# A nanobody against a CENP-V/GFA domain-containing protein

The target, a CENP-V/GFA domain-containing protein from Xylariales: MSTRTGSCLCGSIKVVIQGAPVSTNICHCTSCQKSTGAAFASLAAFKASEITYTESEPSILKTYDDTSSESGRLVKRKFCGRCGSPVGGSREGFEEFSIVPIGILEGDKSDLKPPVELFHKSKIDWIPTLEGSQLFETLPPTP

The starting nanobody, numbered sequentially along its chain: EVQLVESGGGVVQPGGSLRLSCVASRIDIKYYDIAWYRQTPGNQRDWLATIATDGIAVYADSVKGRFTVSRDNAKNTVYLQMNSLRPEDTALYYCRDLYYGYWGQGTLVTVSS

A model of the two together, with the target as the first chain:
């Protein structure tokens, strides 16, 4: 059984994750760019029941209810109220999973290499794609 | 319309086996992470297993070692092989894509003597 840990930049929020990631991806959408302040997000989904967040003081873990997603689904974005680090999130209809930006995780991340890049239409042009990844304009094709 | 259609459910004795199929239409299943869920009356659907596009599968503890998920992209199909079935496995079984959230209609598995 794998265990991994992580924290926000200031250390006020700690995360412990039991178990393997359910899926991983790179997302180039503009919401991910804004919420992370980075050129893209590198994300891993885990079973929500296997993630524990701890706070150094009450109410420091904040949630922003993001209604701006292209899918129309509510995205709850978790971040540290002290330092601003994004630390997790969930999507409406998929609450059994927590989505974690892998940059907050400690230790070896070789198992987190994503096979998929989403929202390629919004990729900043000078960012190369990951060799061998499947690229999608937004999400996988649907009619 | 996009459809996921489950089949292979039925009545089986404890200790028996069944293989469920999830056949997709109007999408190419090779691009999708697919999960299996089950539901008993009065309860929410429980996640059981996911198979990612790269073929890697993850299982809930309740079914690990007894259930195996696999994909056959040429047939546009994901399978759930269920072995060592128990009465508590009696449920309506669904497949679901994890990008758009399309659900199948479900296939009933009954484990009873």
């Amino acid at each position: 059984m794998s265990t991994r840990t992580g924290s926000c930049l200031c250390g006020s929020i700690k995360v412990v994750i039991q178990g393997a990631p359910v899926s991983t991806n790179i997302c180039h959408c503009t919401s991910c760019q804004k919420s992370t302040g980075a050129a893209f997000a590198s994300l891993a989904a885990f079973k929500a029941s296997e993630i524990t967040y701890t706070e150094s003081e009450p109410s420091i873990l904040k949630t922003y209810d993001d209604t701006s997603s292209e899918s129309g689904r509510l995205v709850k974005r978790k971040f540290c109220g002290r330092c601003g680090s994004p630390v997790g999130g969930s999507r409406e209809g998929f609450e059994e999973f927590s989505i974690v930006p892998i940059g907050i995780l400690e230790g070896d991340k070789s198992d987190l290499k994503p096979p998929v890049e989403l929202f390629h239409k919004s990729k900043i042009d000078w960012i190369p794609t990951l060799e061998g990844s499947q690229l999608f304009e937004t999400l996988p094709p649907t009619p | 319309e996009v459809q996921l259609v489950e089949s292979g459910g039925g009545v089986v004795q404890p200790g028996g086996s069944l293989r469920l199929s999830c056949v997709a239409s109007r999408i190419d299943i090779k691009y999708y992470d697919i999960a299996w869920y089950r539901q008993t009356p009065g309860n929410q659907r429980d996640w059981l297993a996911t198979i990612a596009t790269d073929g890697i599968a993850v299982y809930a503890d309740s079914v690990k070692g007894r259930f195996t998920v696999s994909r056959d992209n040429a047939k546009n199909t994901v399978y759930l092989q269920m072995n060592s079935l128990r009465p508590e496995d009696t449920a309506l079984y669904y497949c679901r894509d994890l990008y758009y959230g399309y659900w199948g209609q479900g296939t009933l598995v009954t484990v009873s003597s």

All structures and binding effects here were computed rather than measured, and they may be mistaken.

## CDR1, CDR3 and the target's C-terminal end

The starting design served as the first template. One variant put arginine in place of its Tyr32, a CDR1 residue that lay against the target's Pro140 and hydrogen-bonded to the Pro141 backbone. The predicted effect was strongly negative. Arginine kept both contacts, and although the binder's Tyr102 lost its hydrogen bond to the target's Thr142, the contacts hardly explained so large a drop. A flat ring may suit proline better than a flexible, charged chain.

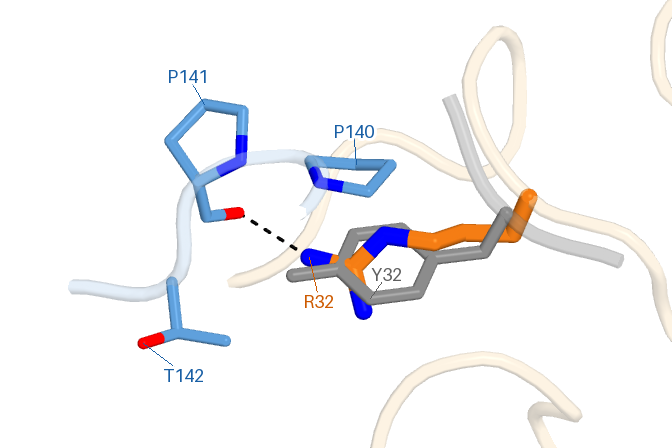
Arginine (orange) in place of Tyr32 (gray), with the target's Pro140, Pro141 and Thr142 in blue. Throughout, dashed lines are the polar contacts of just the one model drawn; some don't hold up in repeat predictions, and the text doesn't count them.

Next came valine in place of Arg96 in CDR3. The arginine formed a salt bridge with the target's Glu96, hydrogen-bonded to the Gly93 backbone and rested on Phe94, though it lay near the like-charged Arg73. The variant was far less likely to bind, by the model. Valine made no lasting contact, presumably being too short and lacking the charge, and the binder's Tyr102 again lost its hydrogen bond.

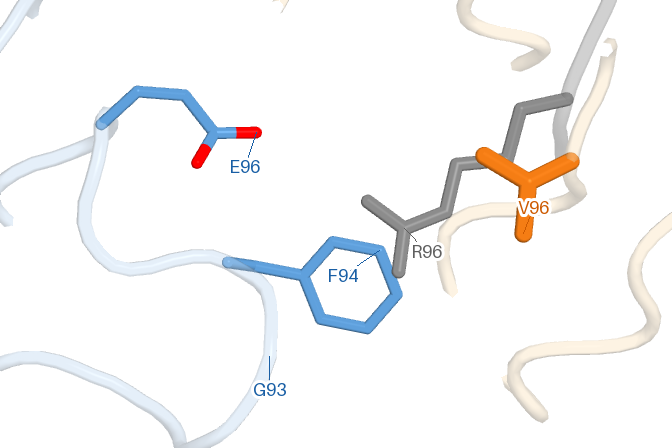
Valine in place of Arg96, with the target's Gly93, Phe94 and Glu96.

Asparagine was tried in place of Tyr31, which leaned from CDR1 onto the target's Gln134, Phe136 and Pro141. Predicted affinity was about the same, so the template stood. Asparagine still touched Phe136, and both it and the binder's Thr53 hydrogen-bonded to Gln134, perhaps offsetting the lost ring.

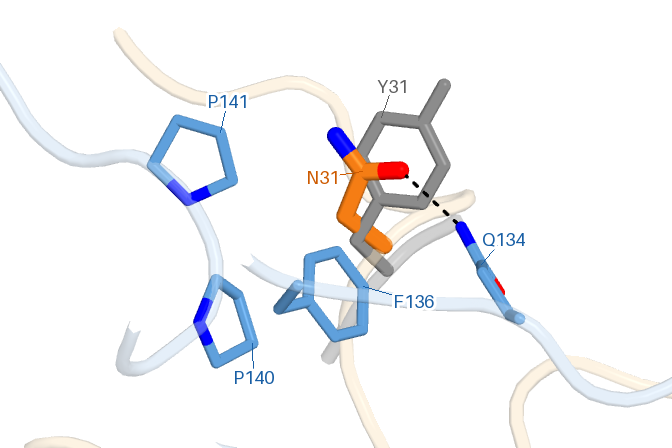
Asparagine in place of Tyr31, with the target's Gln134, Phe136 and Pro141.

## The strands near Ser23 and the loops around them

Two CDR1 edits came together: leucine in place of Ile29, which had no stable target contact, and tyrosine in place of Asp33, which only grazed the target's Ser23. This variant was predicted to bind more tightly and became the template. Leu29 stayed off the target, while Tyr33 packed against Ser23 and Pro115 and hydrogen-bonded to the Thr24 backbone. The binder's Thr53, Val58 and Asp61 also reached the target's Val116, Ala20 and Met1, respectively. The ring probably filled empty space, though this variant alone could not separate the edits.

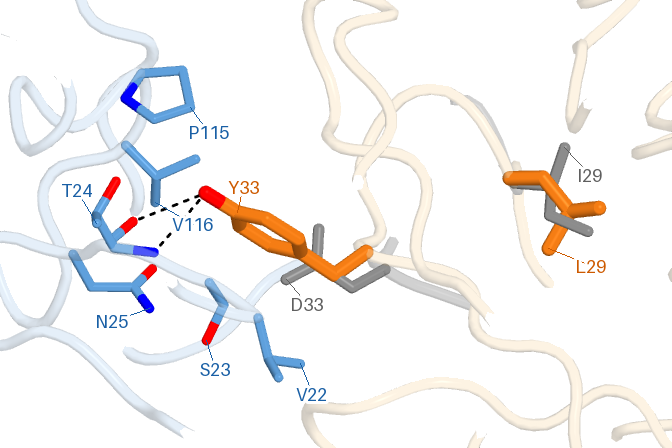
Leucine in place of Ile29 and tyrosine in place of Asp33, with the target's Ser23, Thr24 and Pro115.

The next variant had glycine in place of Thr50 in CDR2 and threonine in place of Tyr99 in CDR3. Thr50 touched the target's Val22. Tyr99 packed against Asn25, Leu118 and Pro140, hydrogen-bonded to Asn25, and bonded through its backbone to Arg91. The pair was computed to be highly unfavorable. No reliable binding pose emerged; both edits removed packing surface, and either could have been responsible.

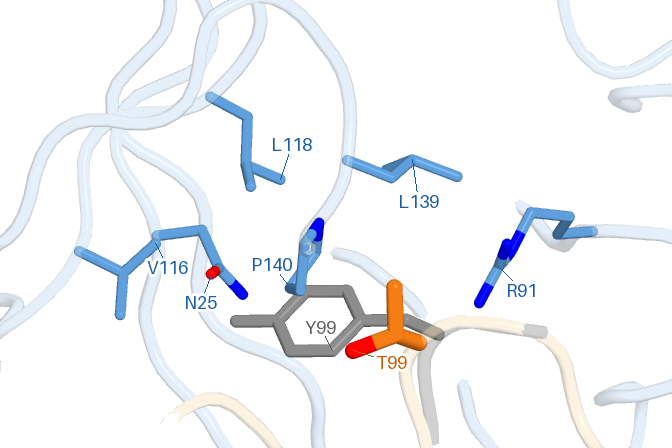
Threonine in place of Tyr99, laid onto the template's pose, with the target's Asn25, Arg91, Leu118 and Pro140.

Alanine in place of Asp54 in CDR2 was paired with isoleucine in place of Tyr102 in CDR3. The aspartate touched the target's Pro115, and the tyrosine hydrogen-bonded to Thr142. Together the edits were expected to reduce affinity sharply. Neither new residue held a contact, and the binder's Ile27, Tyr33 and Thr53 came away from Thr142, Pro115 and Val116, respectively. Alanine's short reach or isoleucine's lack of a hydroxyl may have loosened the fit.

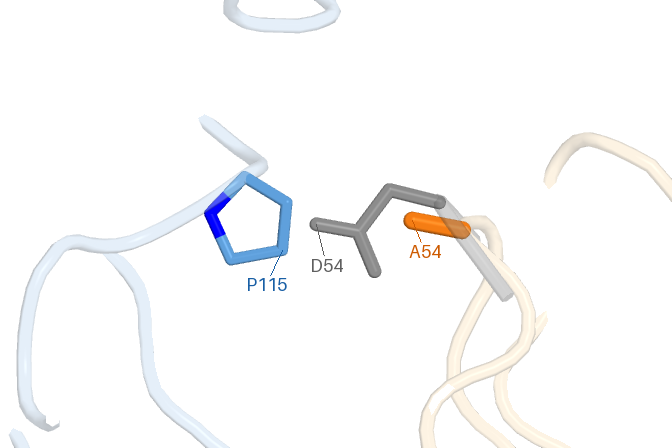
Alanine in place of Asp54, with the target's Pro115.

Another variant put asparagine in place of Leu98, a CDR3 residue that packed against the target's Phe97 and bonded through its backbone to Arg91. The predicted effect was negative. The backbone bond survived, but the packing went, as did a salt bridge between the binder's Asp46 and the target's Lys47 and contacts made by the binder's Thr53 and Asp54. A polar amide was probably a poor partner for the hydrophobic phenylalanine.

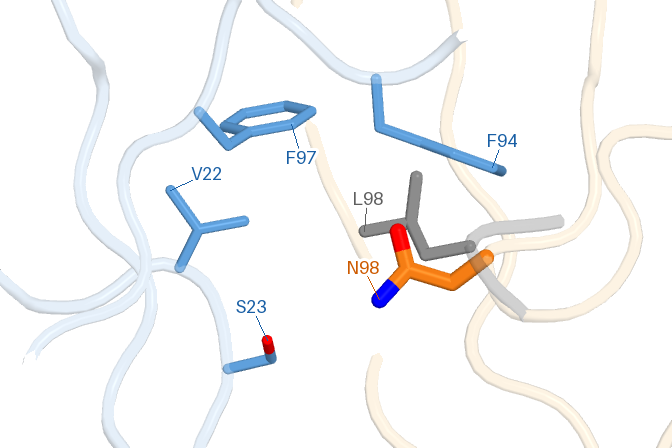
Asparagine in place of Leu98, with the target's Phe94 and Phe97.

Aspartate was then restored in place of Tyr33, whose contacts were the target's Ser23, Thr24 and Pro115, while Leu29 was kept. The model made this variant less likely to bind. Aspartate only brushed Ser23, and the binder's Thr53 and Val58 lost the packing they had gained. This isolated position 33 and suggested that the tyrosine had driven the earlier improvement.

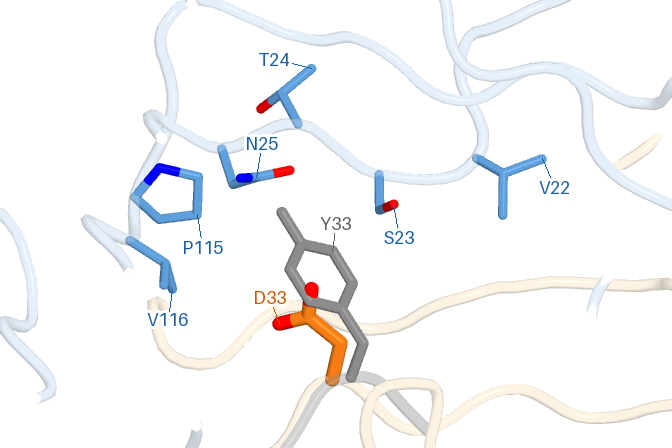
Aspartate in place of Tyr33, with the target's Ser23, Thr24 and Pro115.

In CDR2, serine went in place of Val58, which rested on the target's Ala20. The edit was expected to enhance affinity and was carried into the template. Serine hydrogen-bonded to the target's Pro21 backbone, the binder's Thr50 bonded to the Val22 backbone, and the framework's Trp47 packed against the target's Lys47. The exposed backbone at the start of this strand apparently offered more to a hydroxyl than to a hydrocarbon.

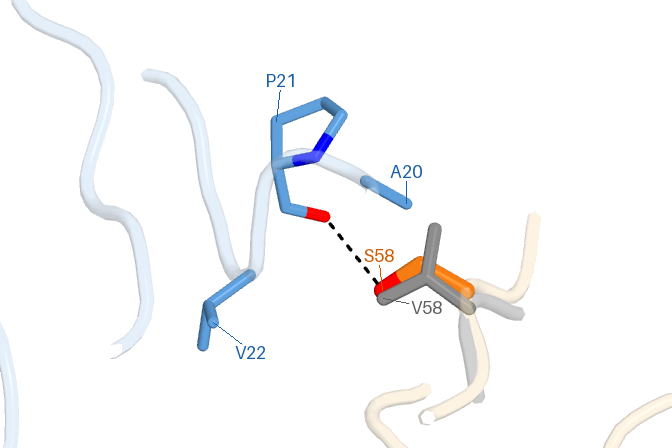
Serine in place of Val58, with the target's Ala20, Pro21 and Val22.

## The faces around Pro140, Pro21 and Phe94

Arginine in place of Tyr31 was combined with glutamine in place of Tyr99. The first tyrosine touched the target's Gln134, Phe136 and Pro141, and the second Asn25, Arg91, Leu118 and Pro140. The variant was predicted to bind far more weakly, and it settled into no dependable pose. Since position 31 had tolerated losing its ring, Tyr99 was the likelier cause, though arginine's charge could also have mattered.

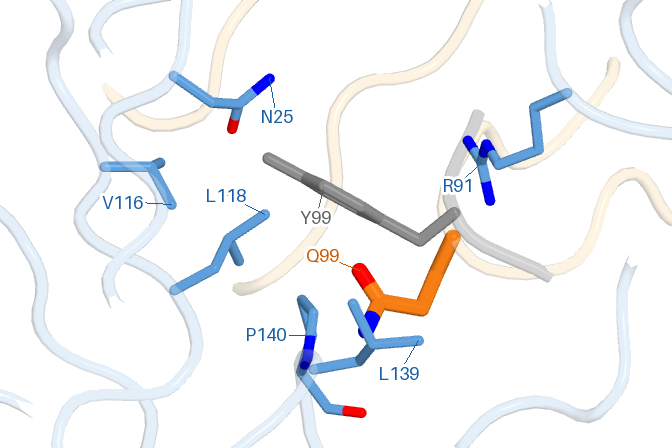
Glutamine in place of Tyr99, laid onto the template's pose, with the target's Asn25, Leu118 and Pro140.

The following variant carried aspartate in place of Ser58, which bonded to the target's Pro21 backbone, and leucine in place of Gly101, a CDR3 residue that skimmed Phe94. Its predicted effect was strongly negative. The model could not place the binder with confidence. A carboxylate cannot normally donate a hydrogen bond as serine does, and leucine may have crowded CDR3, but the two effects could not be separated.

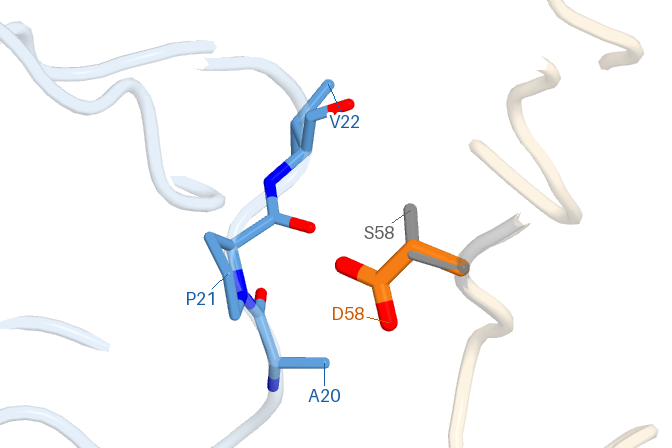
Aspartate in place of Ser58, laid onto the template's pose, with the target's Ala20, Pro21 and Val22.

Phenylalanine in place of Tyr31 removed only the hydroxyl from the ring lying against the target's Gln134, Phe136 and Pro141. The edit was computed to be neutral and was not kept. The ring stayed on Phe136 and Pro141 but left Gln134, suggesting that the hydroxyl contributed little.

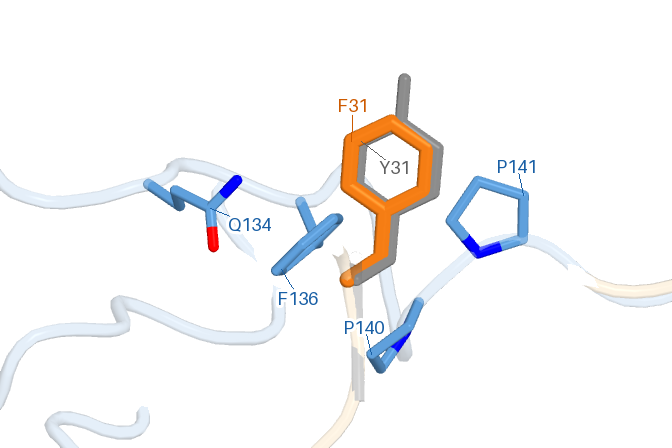
Phenylalanine in place of Tyr31, with the target's Gln134, Phe136 and Pro141.

Proline in place of Arg26, a CDR1 residue that scarcely reached the target's Pro143, came with threonine in place of Tyr99, which spanned Asn25, Leu118 and Pro140. Binding was much less likely, by the model, and no credible pose was found. Proline could have distorted CDR1, but every variant lacking Tyr99 had behaved this way, which pointed to a need for its large ring.

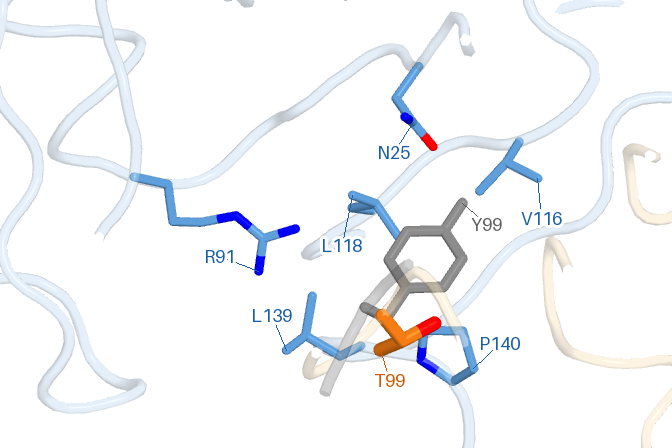
Threonine in place of Tyr99, laid onto the template's pose, with the target's Asn25, Arg91, Leu118 and Pro140.

Glutamine in place of Tyr31, the neighbor of the target's Gln134, Phe136 and Pro141, was tested with proline in place of Tyr102, the hydrogen-bond partner of Thr142. A large loss of affinity was expected. Both new residues made only glancing contact, and the binder's Tyr33 and Tyr37 lost hydrogen bonds to the target's Thr24 and Glu96, respectively. Proline, which has no hydroxyl and constrains the backbone, may have shifted the pose, although glutamine was never tested alone.

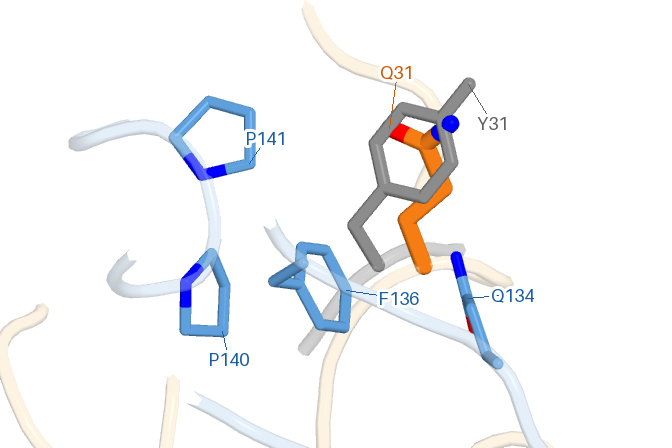
Glutamine in place of Tyr31, with the target's Gln134, Phe136 and Pro141.

## The Ser23–Pro115 patch and the Arg73 side

Methionine went in place of Ala52, a CDR2 residue in faint contact with the target's Pro115. The edit was computed to be favorable and joined the template. Methionine packed against Ser23 and Pro115, probably filling room that alanine had left. The binder's Tyr33 gained packing on Asn25 and Val116 while giving up a hydrogen bond to Thr24, and its Ser58 added a bond to the Val22 backbone.

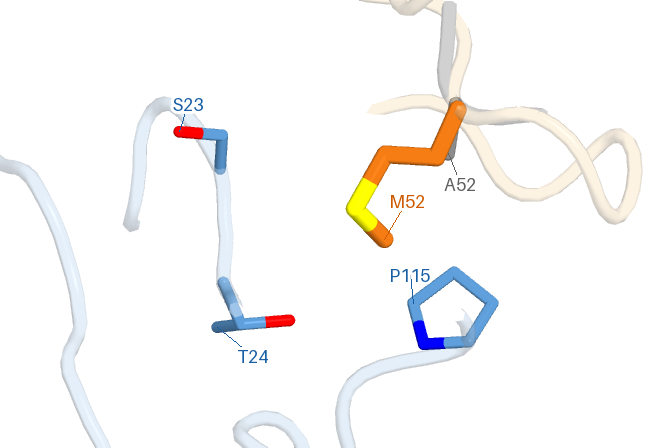
Methionine in place of Ala52, with the target's Ser23, Thr24 and Pro115.

Glycine in place of Tyr33 accompanied threonine in place of Ser58. The tyrosine covered the target's Ser23, Asn25, Pro115 and Val116 and bonded to the Thr24 backbone, while the serine bonded to the backbone of Pro21 and Val22. This variant was predicted to bind much more weakly. Threonine preserved serine's bonds and added packing on Pro21, whereas glycine held nothing, and the binder's Tyr99 lost its hold on Asn25. The missing ring was therefore the likelier cause.

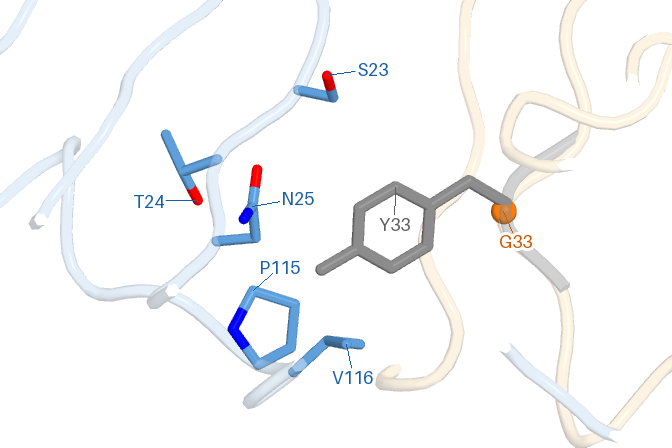
Glycine in place of Tyr33, with the target's Ser23, Thr24, Asn25, Pro115 and Val116.

Tyrosine was tried in place of Gly101, which lay just within reach of the target's Phe94. The edit was expected to reduce affinity. The ring packed against Arg73, Gly93 and Phe94 and hydrogen-bonded to Arg73 and the Glu92 backbone. However, the binder's Tyr100 lost its backbone bond to Arg73, and Tyr99 its packing on Asn25. The added bulk may have displaced CDR3, costing more than the new contacts returned.

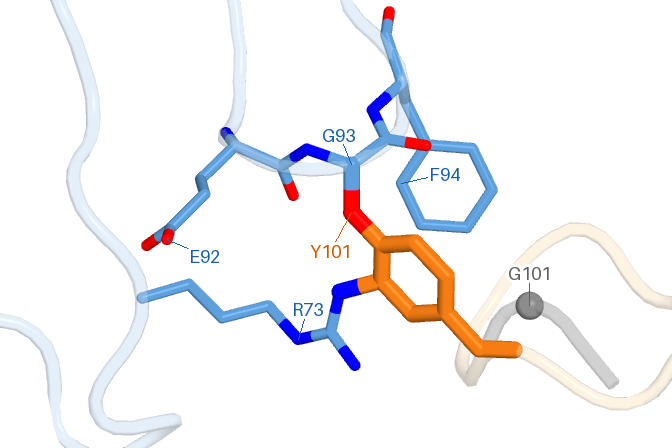
Tyrosine in place of Gly101, with the target's Arg73, Glu92, Gly93 and Phe94.

## What this target wants from a binder

The best design carried Leu29, Tyr33, Met52 and Ser58. It had a confidently modelled interface and was far more likely to bind than the starting nanobody, by the model.

Its sequence: EVQLVESGGGVVQPGGSLRLSCVASRIDLKYYYIAWYRQTPGNQRDWLATIMTDGIASYADSVKGRFTVSRDNAKNTVYLQMNSLRPEDTALYYCRDLYYGYWGQGTLVTVSS

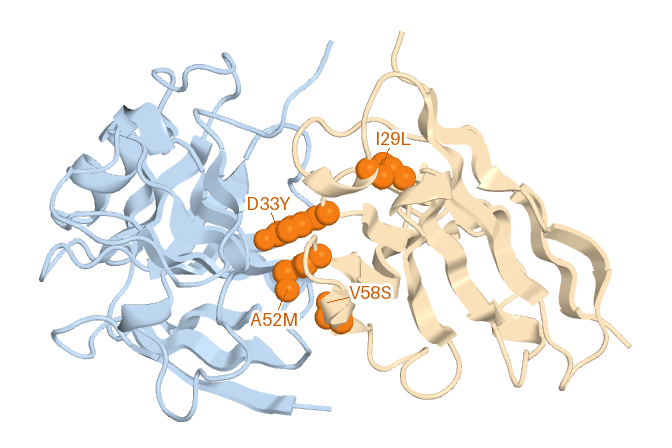
The final complex, with the target in pale blue, the binder in pale orange and side chains that differ from the start as orange spheres.

The predictions favored a CDR3 with a long, positive side chain at 96 for the target's Glu96, a hydrophobic one at 98 for Phe97, and glycine at 101. Tyrosines at 99 and 102 also appeared important, though they were only changed in paired edits. The binder's Tyr100, on the target's C-terminal tail, was never varied.

In CDR1 and CDR2, the predictions favored tyrosine at 32 against the target's Pro140, tyrosine at 33 and methionine at 52 over the Ser23–Pro115 patch, and a small hydroxyl side chain at 58 for the backbone of Pro21 and Val22. Position 31 accepted tyrosine, phenylalanine or asparagine, and Leu29 had no demonstrated role.

The edits to avoid, by the model, were those that shrank the residue at 33, 96 or 99, put charge at 32, made 98 polar or added bulk at 101. New contacts were no guarantee of a predicted gain when established ones were lost along the way.